User: How does a small protein hold on to a site that mixes greasy side chains, charged helix surfaces and a strand whose backbone needs hydrogen-bond partners? My target is a response regulator receiver domain-containing protein from Bacteroidota, and the binder is a 71-residue minibinder.

Target sequence: MNDNKKVKIFLVDDDVLFLKSLEIEFLENADFIVETYPTGELCIANLSHNPDVVILDYQLDGIVENAMNGLETLDKVKTYNPEIPVVMLSSQDKIEVAINCMHHKAFDYVA

Starting binder: RRIIIDAIDRDGNIYKHEFEFEDEIIKVLFLKRDEDGNIYFRVITESGRVTILKVPAPKSKGLTIIIFIDN

Folding the sequences together gives this model.
Amino acid sequence: MNDNKKVKIFLVDDDVLFLKSLEIEFLENADFIVETYPTGELCIANLSHNPDVVILDYQLDGIVENAMNGLETLDKVKTYNPEIPVVMLSSQDKIEVAINCMHHKAFDYVA
Amino acid sequence: RRIIIDAIDRDGNIYKHEFEFEDEIIKVLFLKRDEDGNIYFRVITESGRVTILKVPAPKSKGLTIIIFIDN
């Protein structure tokens, strides 16, 4: 089978309208394959699809009580394959908290 | 209005980049990563203006990129 070198992107965000608009923007480029997931759990369940990059909403915890949040999802993605680049979207306040947690607990990453 | 982009390598080193905008930021979209490690984003603002950001980052695999939007 001939690989056409398309880039597979996982879009993970619990805002379905935002997720749809992102998907449309990426699909304007024929070099992308886009898979969208409204939860961290669904992202993790499909990592065997071998994404080249994961775009992850930092604030994933709005759908279900005790839902996997963005930092937990990041941790499980990196546990599955530490070479998968991850892009997280966050607010100013949440970025400062995440940076501090990484500096102090990068080896023990629990939400 | 600004976008802060932190690139974090596997060793925990943080590379911070900041970009300022004249109007409200509504979308930030990943485009590609080139062979030198630069990461490109498309930014769409309230006026409909489209800007391409070039973010230098280490060439190592497994980068984590955190994008912070301050409107």

Expert: Every structure and binding outcome discussed here is computed rather than measured. The starting binder lays its sixth strand along the target, with backbone hydrogen bonds to target Val86, Met88 and Ser90. On its third strand, Leu29 and Phe30 meet target Leu22 and Phe26, while binder Lys27 and Arg42 form salt bridges with target Glu25. This design is the current lead, and each candidate is built on the lead of the moment and compared with it.

User: What does G62T/F68I do?

Expert: Gly62, in a binder loop, hydrogen-bonds through its backbone to target Lys78 and Glu83, and binder Phe68 rests against target Ser90, Gln92 and Ile95. Predicted binding is reduced, so the pair is dropped. No reliable placement emerges. A branched threonine may strain the loop, or the lost ring may matter.

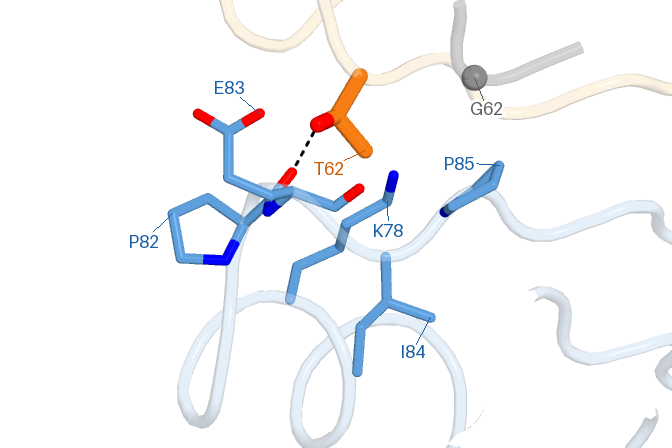
Binder edit G62T near target Lys78 and Glu83, with the old side chain gray, the new one orange and target residues blue. Only one of the repeated predictions is pictured each time, with dashes for its possible hydrogen bonds; a bond that most other predictions lack is treated as absent in the text.

User: And D70N?

Expert: Asp70, late in the binder's sixth strand, has no lasting target contact. Predicted binding is essentially unchanged, and the lead stays. The binder shifts, but asparagine finds no partner either, suggesting that this charge matters little.

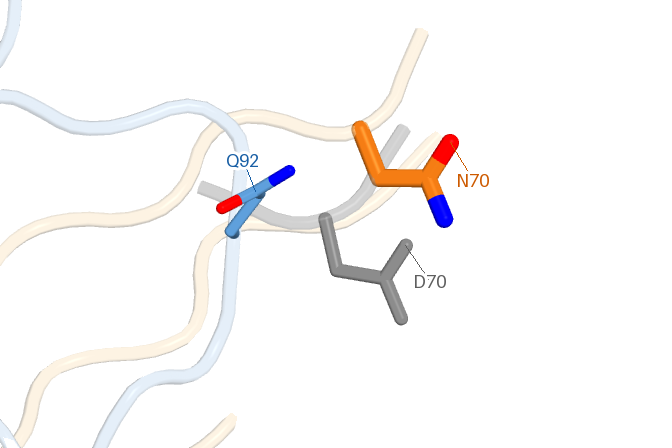
Binder edit D70N beside target Gln92.

User: What about I26E/R42K?

Expert: Binder Ile26, on the third strand, has no steady partner, while Arg42 on the fourth pairs with target Glu25. This candidate is predicted to bind much more tightly and becomes the current lead. The binder repositions, its Glu26 grazing target Phe18 and its Lys42 pairing with target Glu28. Binder Lys27 gains packing against target Leu22 and Glu25, and binder Phe30 against target Val53. Better seating probably explains the gain, though neither edit can claim it alone.

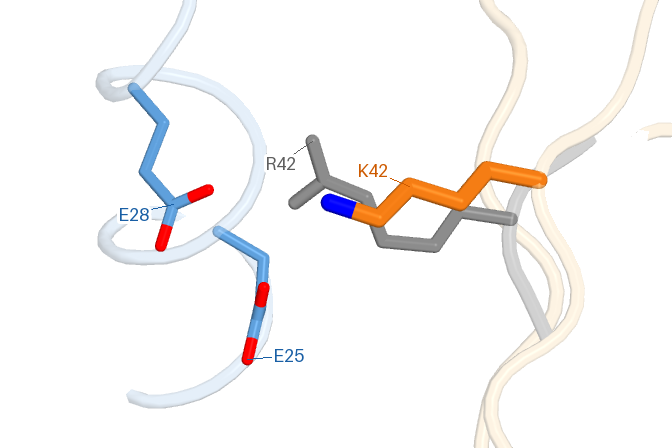
Binder edit R42K with target Glu25 and Glu28.

User: How does I14W/I66F fare?

Expert: Binder Ile14, on the second strand, touches target Met102, and Ile66 on the sixth touches target Cys101. The pair is predicted to be tolerated, without displacing the lead. The tryptophan meets target His103, and the phenylalanine reaches target Leu74, Met88, Ile99 and Met102. There seems to be room for rings, but wider contact brings no clear benefit.

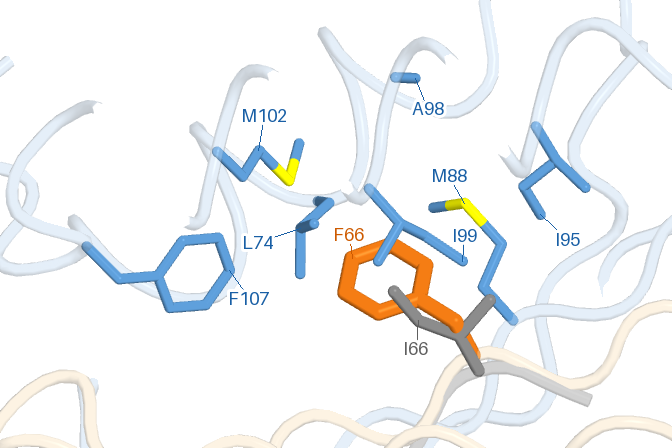
Binder edit I66F among target Leu74, Met88, Ile99 and Met102.

User: What happens with D6S?

Expert: Asp6, on the binder's first strand, only brushes target Ala98. The edit is predicted to strengthen binding and is carried forward. Serine merely skims target Ile99, but the backbone of binder Gly12 now hydrogen-bonds to target His103. Binder Val28 and Ile66 gain target Leu89 and Ile95 respectively, while binder Phe30 leaves target Phe26. Removing a charge beside a nonpolar patch plausibly lets the surfaces settle together.

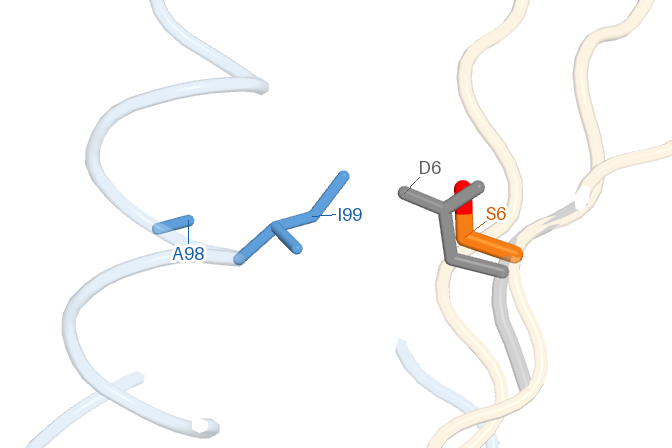
Binder edit D6S near target Ala98 and Ile99.

User: And E26V/F68S?

Expert: Binder Glu26 grazes target Phe18, and binder Phe68 covers target Ser91, Gln92, Asp93 and Ile95. Predicted binding is sharply reduced, so the lead stands. Valine has no steady contact, while serine hydrogen-bonds to target Gln92 and still touches Ile95. Some packing on target Leu22, Leu89 and Met102 is lost. The new polar bonds may be poor compensation for a broad ring, though the valine could share the blame.

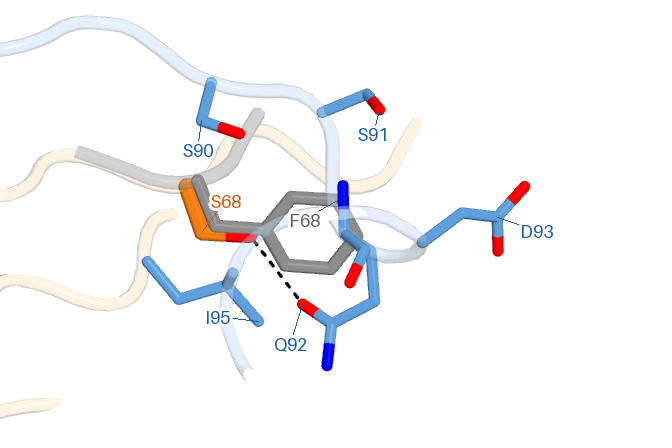
Binder edit F68S with target Gln92, Asp93 and Ile95.

User: What does K27D/I67N do?

Expert: Binder Lys27 lies across target Phe18, Ser21 and Leu22 and pairs with Glu25. Binder Ile67 sits against target Val87 and Leu89 within the strand pairing. By the model, this candidate is far less likely to bind, and it is discarded. It cannot be placed with confidence. Aspartate could repel target Glu25, and asparagine would put a polar group on a greasy surface.

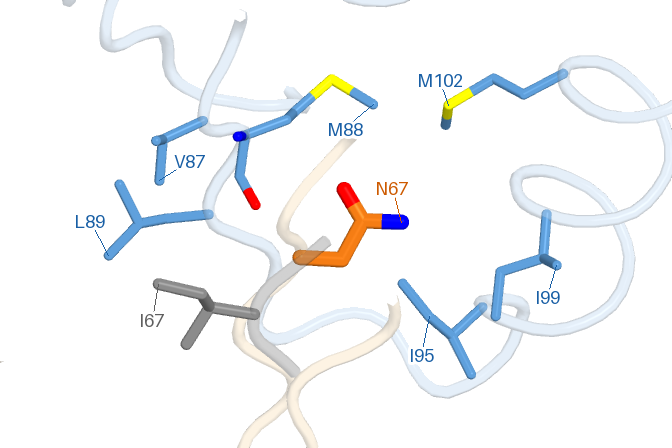
Binder edit I67N, overlaid on the earlier design's pose, near target Val87, Met88 and Leu89.

User: How about K27G/F68I?

Expert: Binder Lys27 spans the target helix from Phe18 to Glu25, and binder Phe68 covers the region around target Gln92. The pair is predicted to be severely damaging and is not kept. Glycine makes no steady contact, and isoleucine meets target Ile95 and Ala98 instead of the loop. Trimming side chains at two separate patches probably costs too much coverage.

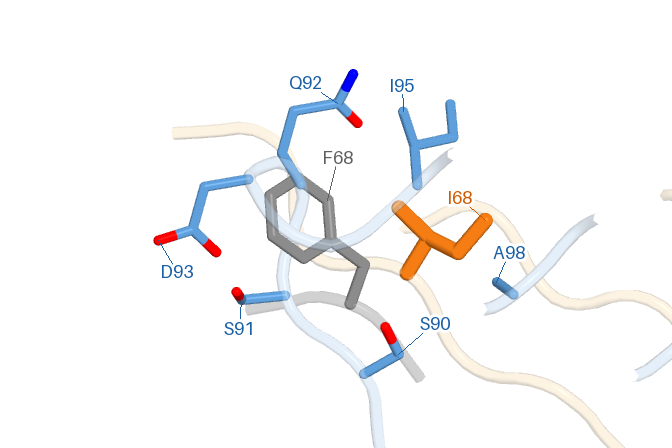
Binder edit F68I with target Gln92, Ile95 and Ala98.

User: And E26Q/K27Y?

Expert: Binder Glu26 lightly contacts target Phe18, beside the salt bridge from binder Lys27 to target Glu25. Predicted binding is about the same, and the lead is retained. Glutamine keeps the light contact, while tyrosine leans on target Phe18 and hydrogen-bonds to target Ser21. These contacts may offset the lost salt bridge, so a positive charge here does not appear essential.

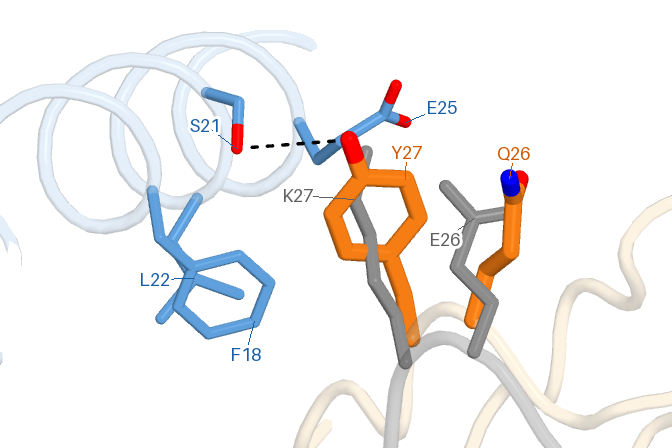
Binder edits E26Q/K27Y facing target Phe18, Ser21, Leu22 and Glu25.

User: What comes of K27E/G62R?

Expert: Binder Lys27 pairs with target Glu25, and the backbone of binder Gly62 holds target Lys78 and Glu83. The candidate is predicted to bind far more weakly and is set aside. With no dependable pose, the cause is uncertain, but both edits could bring like charges together: glutamate near target Glu25, and arginine near target Lys78.

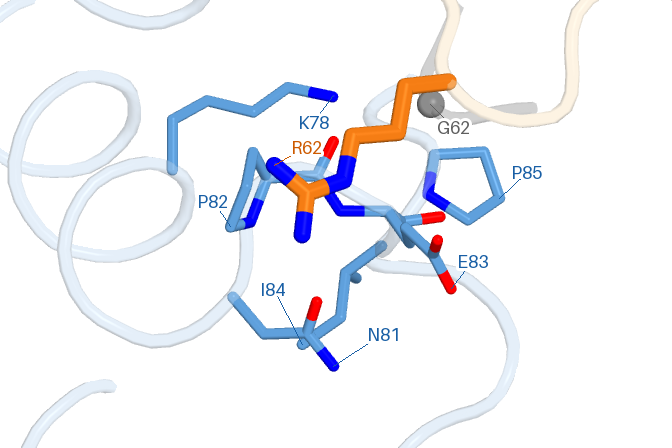
Binder edit G62R, overlaid on the earlier design's pose, near target Lys78, Pro82 and Glu83.

User: What about K27F/K42H?

Expert: Both binder lysines form salt bridges with target Glu25, and the one at 42 also reaches target Glu28. These edits are predicted to weaken binding greatly, so both lysines stay. Phenylalanine contacts only target Phe18, and histidine has no steady partner. The acidic helix face loses these salt bridges, and phenylalanine cannot offer tyrosine's hydrogen bond, which together may explain the drop.

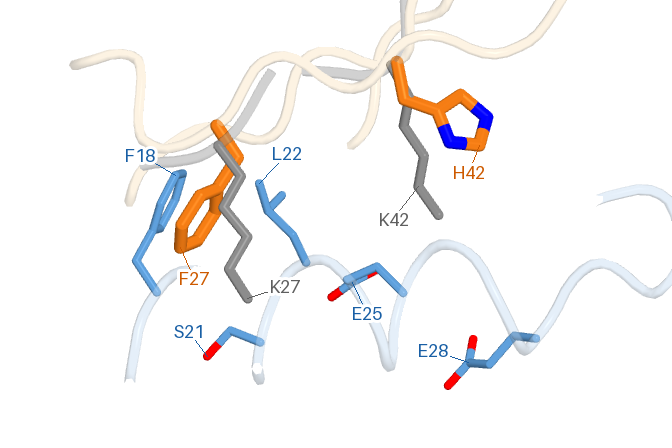
Binder edits K27F/K42H with target Phe18, Glu25 and Glu28.

User: How does A7V/H17N fare?

Expert: Ala7 and His17, on the binder's first and second strands, make no steady target contact. Predicted binding is improved, making this the current lead. Neither new residue engages the target, so contacts do not explain the result. An effect on the binder's own fold is possible, since valine generally suits strands.

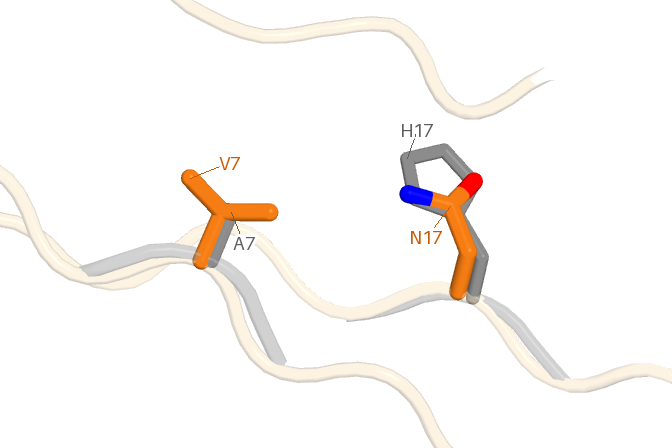
Binder edits A7V/H17N, with no target residue close enough to draw.

User: And L63F/I65V?

Expert: Binder Leu63 makes backbone hydrogen bonds to target Lys78 and Val86. Binder Ile65 pairs with target Val86 and Met88 and rests on Val87. This candidate is less likely to bind, by the model, and is dropped. Those contacts survive and phenylalanine adds target Pro85, but binder Arg10 loses target Pro82. The ring may disturb the loop, or the smaller valine may fill its space less well.

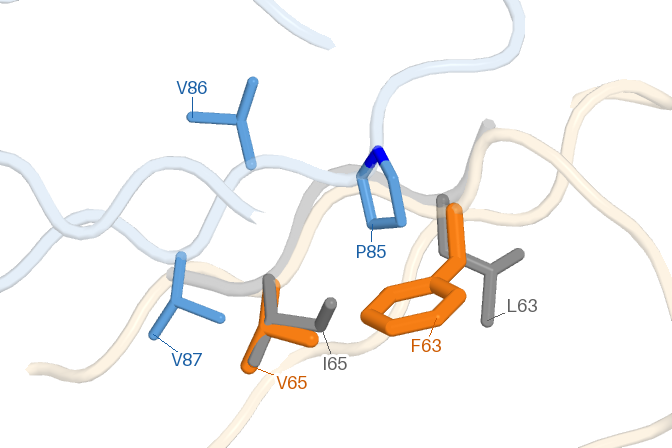
Binder edits L63F/I65V along target Pro85, Val86 and Val87.

User: What does I44L/G62N do?

Expert: Ile44, on the binder's fourth strand, skims target Glu25, while binder Gly62 bonds to target Lys78 and Glu83. The pair is predicted to be damaging, and the lead holds. Leucine keeps the faint contact. Asparagine hydrogen-bonds to target Lys78 and touches Pro82, but the backbone bond to target Glu83 disappears, as does binder Lys61's packing there. That points toward the loop edit, without isolating it.

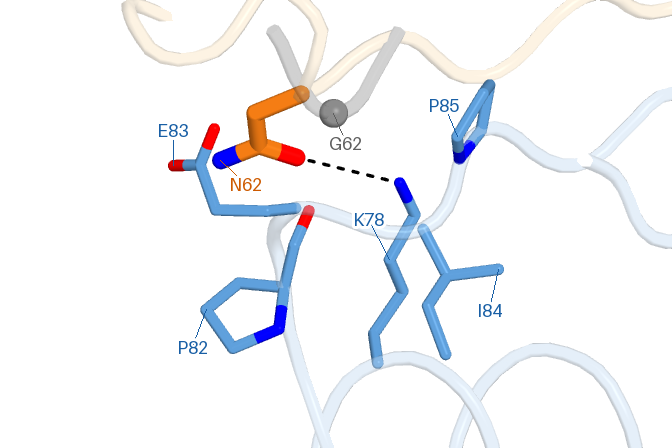
Binder edit G62N with target Lys78, Pro82 and Glu83.

User: How about L31I?

Expert: Leu31, on the binder's third strand, just reaches target Phe32. The edit is predicted to be tolerated, but is not adopted. Isoleucine makes the same marginal contact, so branching probably matters little here.

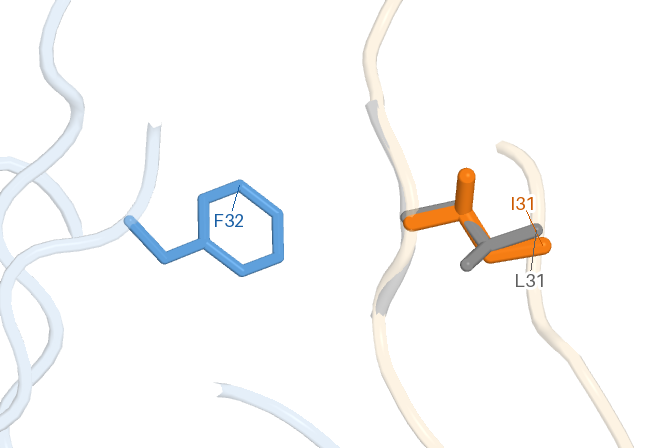
Binder edit L31I beside target Phe32.

User: And I69S?

Expert: Ile69, on the binder's sixth strand, pairs backbone to backbone with target Ser90. Predicted binding is greatly reduced, so isoleucine stays. No trustworthy pose results. Serine could make the same backbone bond, so that contact does not explain the loss. Isoleucine's nonpolar bulk and preference for strands may keep this segment in shape.

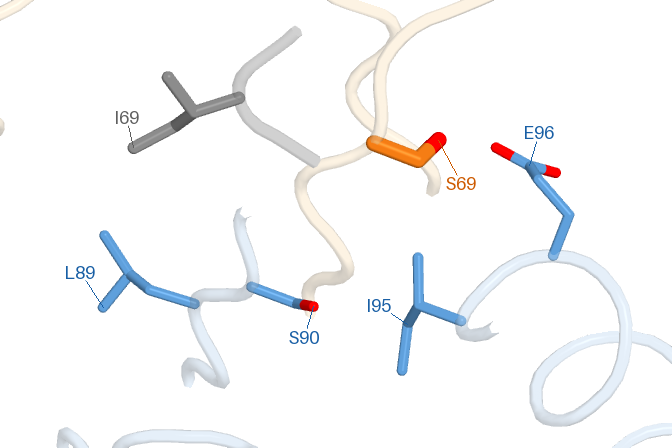
Binder edit I69S, overlaid on the earlier design's pose, near target Leu89 and Ser90.

User: What happens with G12D/I69E?

Expert: Both binder residues use their backbones, Gly12 bonding to target His103 and Ile69 to target Ser90. The candidate is predicted to bind much more weakly and is rejected. The binder shifts and both bonds vanish. Aspartate only brushes target Met102, Lys105 and Ala106, and glutamate target Ser90 and Ser91. This fits a need for a nonpolar residue at binder position 69, though the aspartate may contribute.

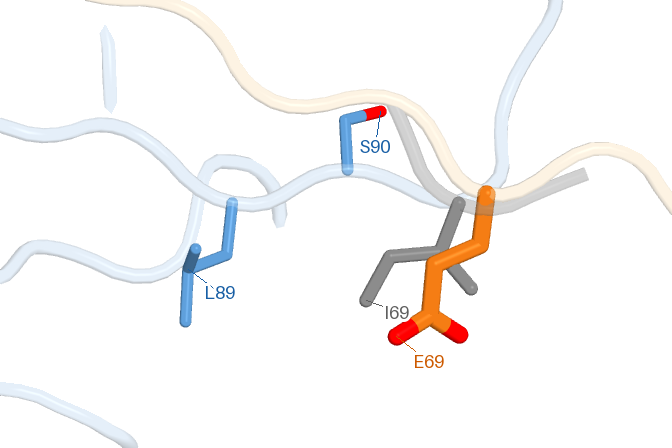
Binder edit I69E with target Leu89 and Ser90.

User: What about K16N?

Expert: Lys16, on the binder's second strand, forms a salt bridge with target Glu96. Predicted binding is effectively unchanged, and the lead remains. Asparagine has no steady partner, and some contacts with target His103 and Ile95 lapse. The bridge seems dispensable, perhaps because water competes for those charges.

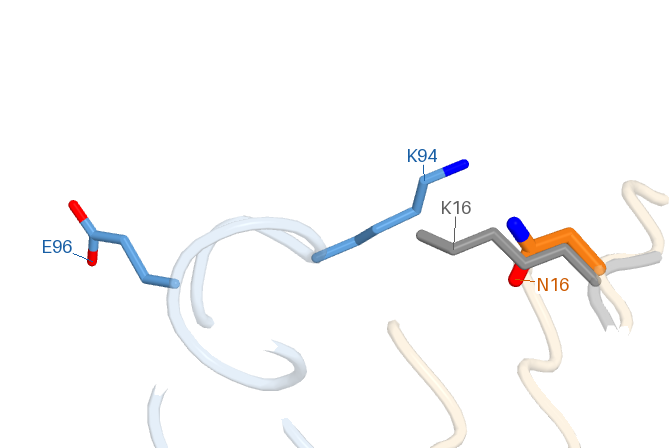
Binder edit K16N near target Lys94 and Glu96.

User: And I4L?

Expert: Ile4, on the binder's first strand, lightly touches target Glu96. The swap is predicted to be neutral and is left out. Leucine touches the same residue just as lightly, as might be expected of a similar side chain at the rim.

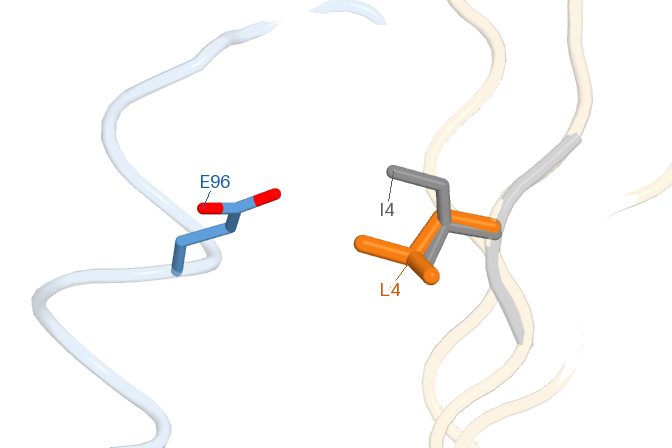
Binder edit I4L beside target Glu96.

User: Which design comes out best overall, and what does this target want?

Expert: The best design carries D6S/A7V/H17N/I26E/R42K. It is predicted to bind much more tightly than the start, with a confidently modelled interface.

Final binder: RRIIISVIDRDGNIYKNEFEFEDEIEKVLFLKRDEDGNIYFKVITESGRVTILKVPAPKSKGLTIIIFIDN

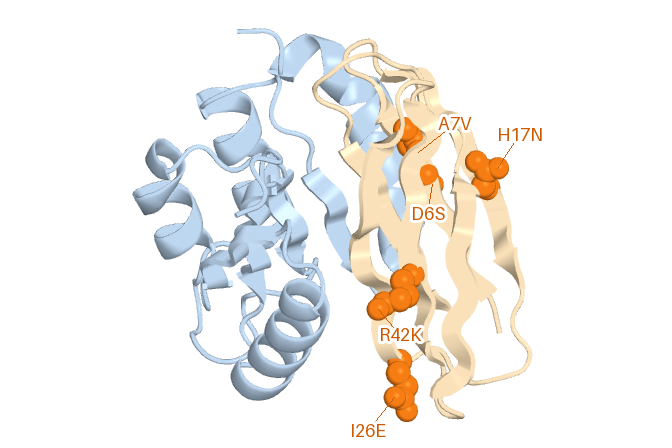
The whole final complex, with the target pale blue, the binder pale orange and side chains that differ from the start as orange spheres.

The predictions favor a hydrophobic binder strand paired with the backbone of target Val86, Met88 and Ser90. Binder Ile65 and Ile67 cover target Val87 and Leu89, binder Ile66 faces target Ile95, Ile99 and Met102, and the ring of binder Phe68 lies by target Gln92. They also favor keeping isoleucine at binder position 69 and glycine in the loop at 62.

On the target helix around Glu25, the predictions favor lysines at binder positions 27 and 42, with nonpolar Leu29 and Phe30 against target Phe26. Tyrosine, which both packs and hydrogen-bonds, appears acceptable at 27. Near target Ile99, a small neutral serine at binder position 6 is preferred to aspartate.

The predictions argue against acidic residues at binder position 27, polar ones at 67 or 69, replacing Gly62 and shrinking Phe68. Of those warnings, only the one for position 69 rests on an edit tested alone.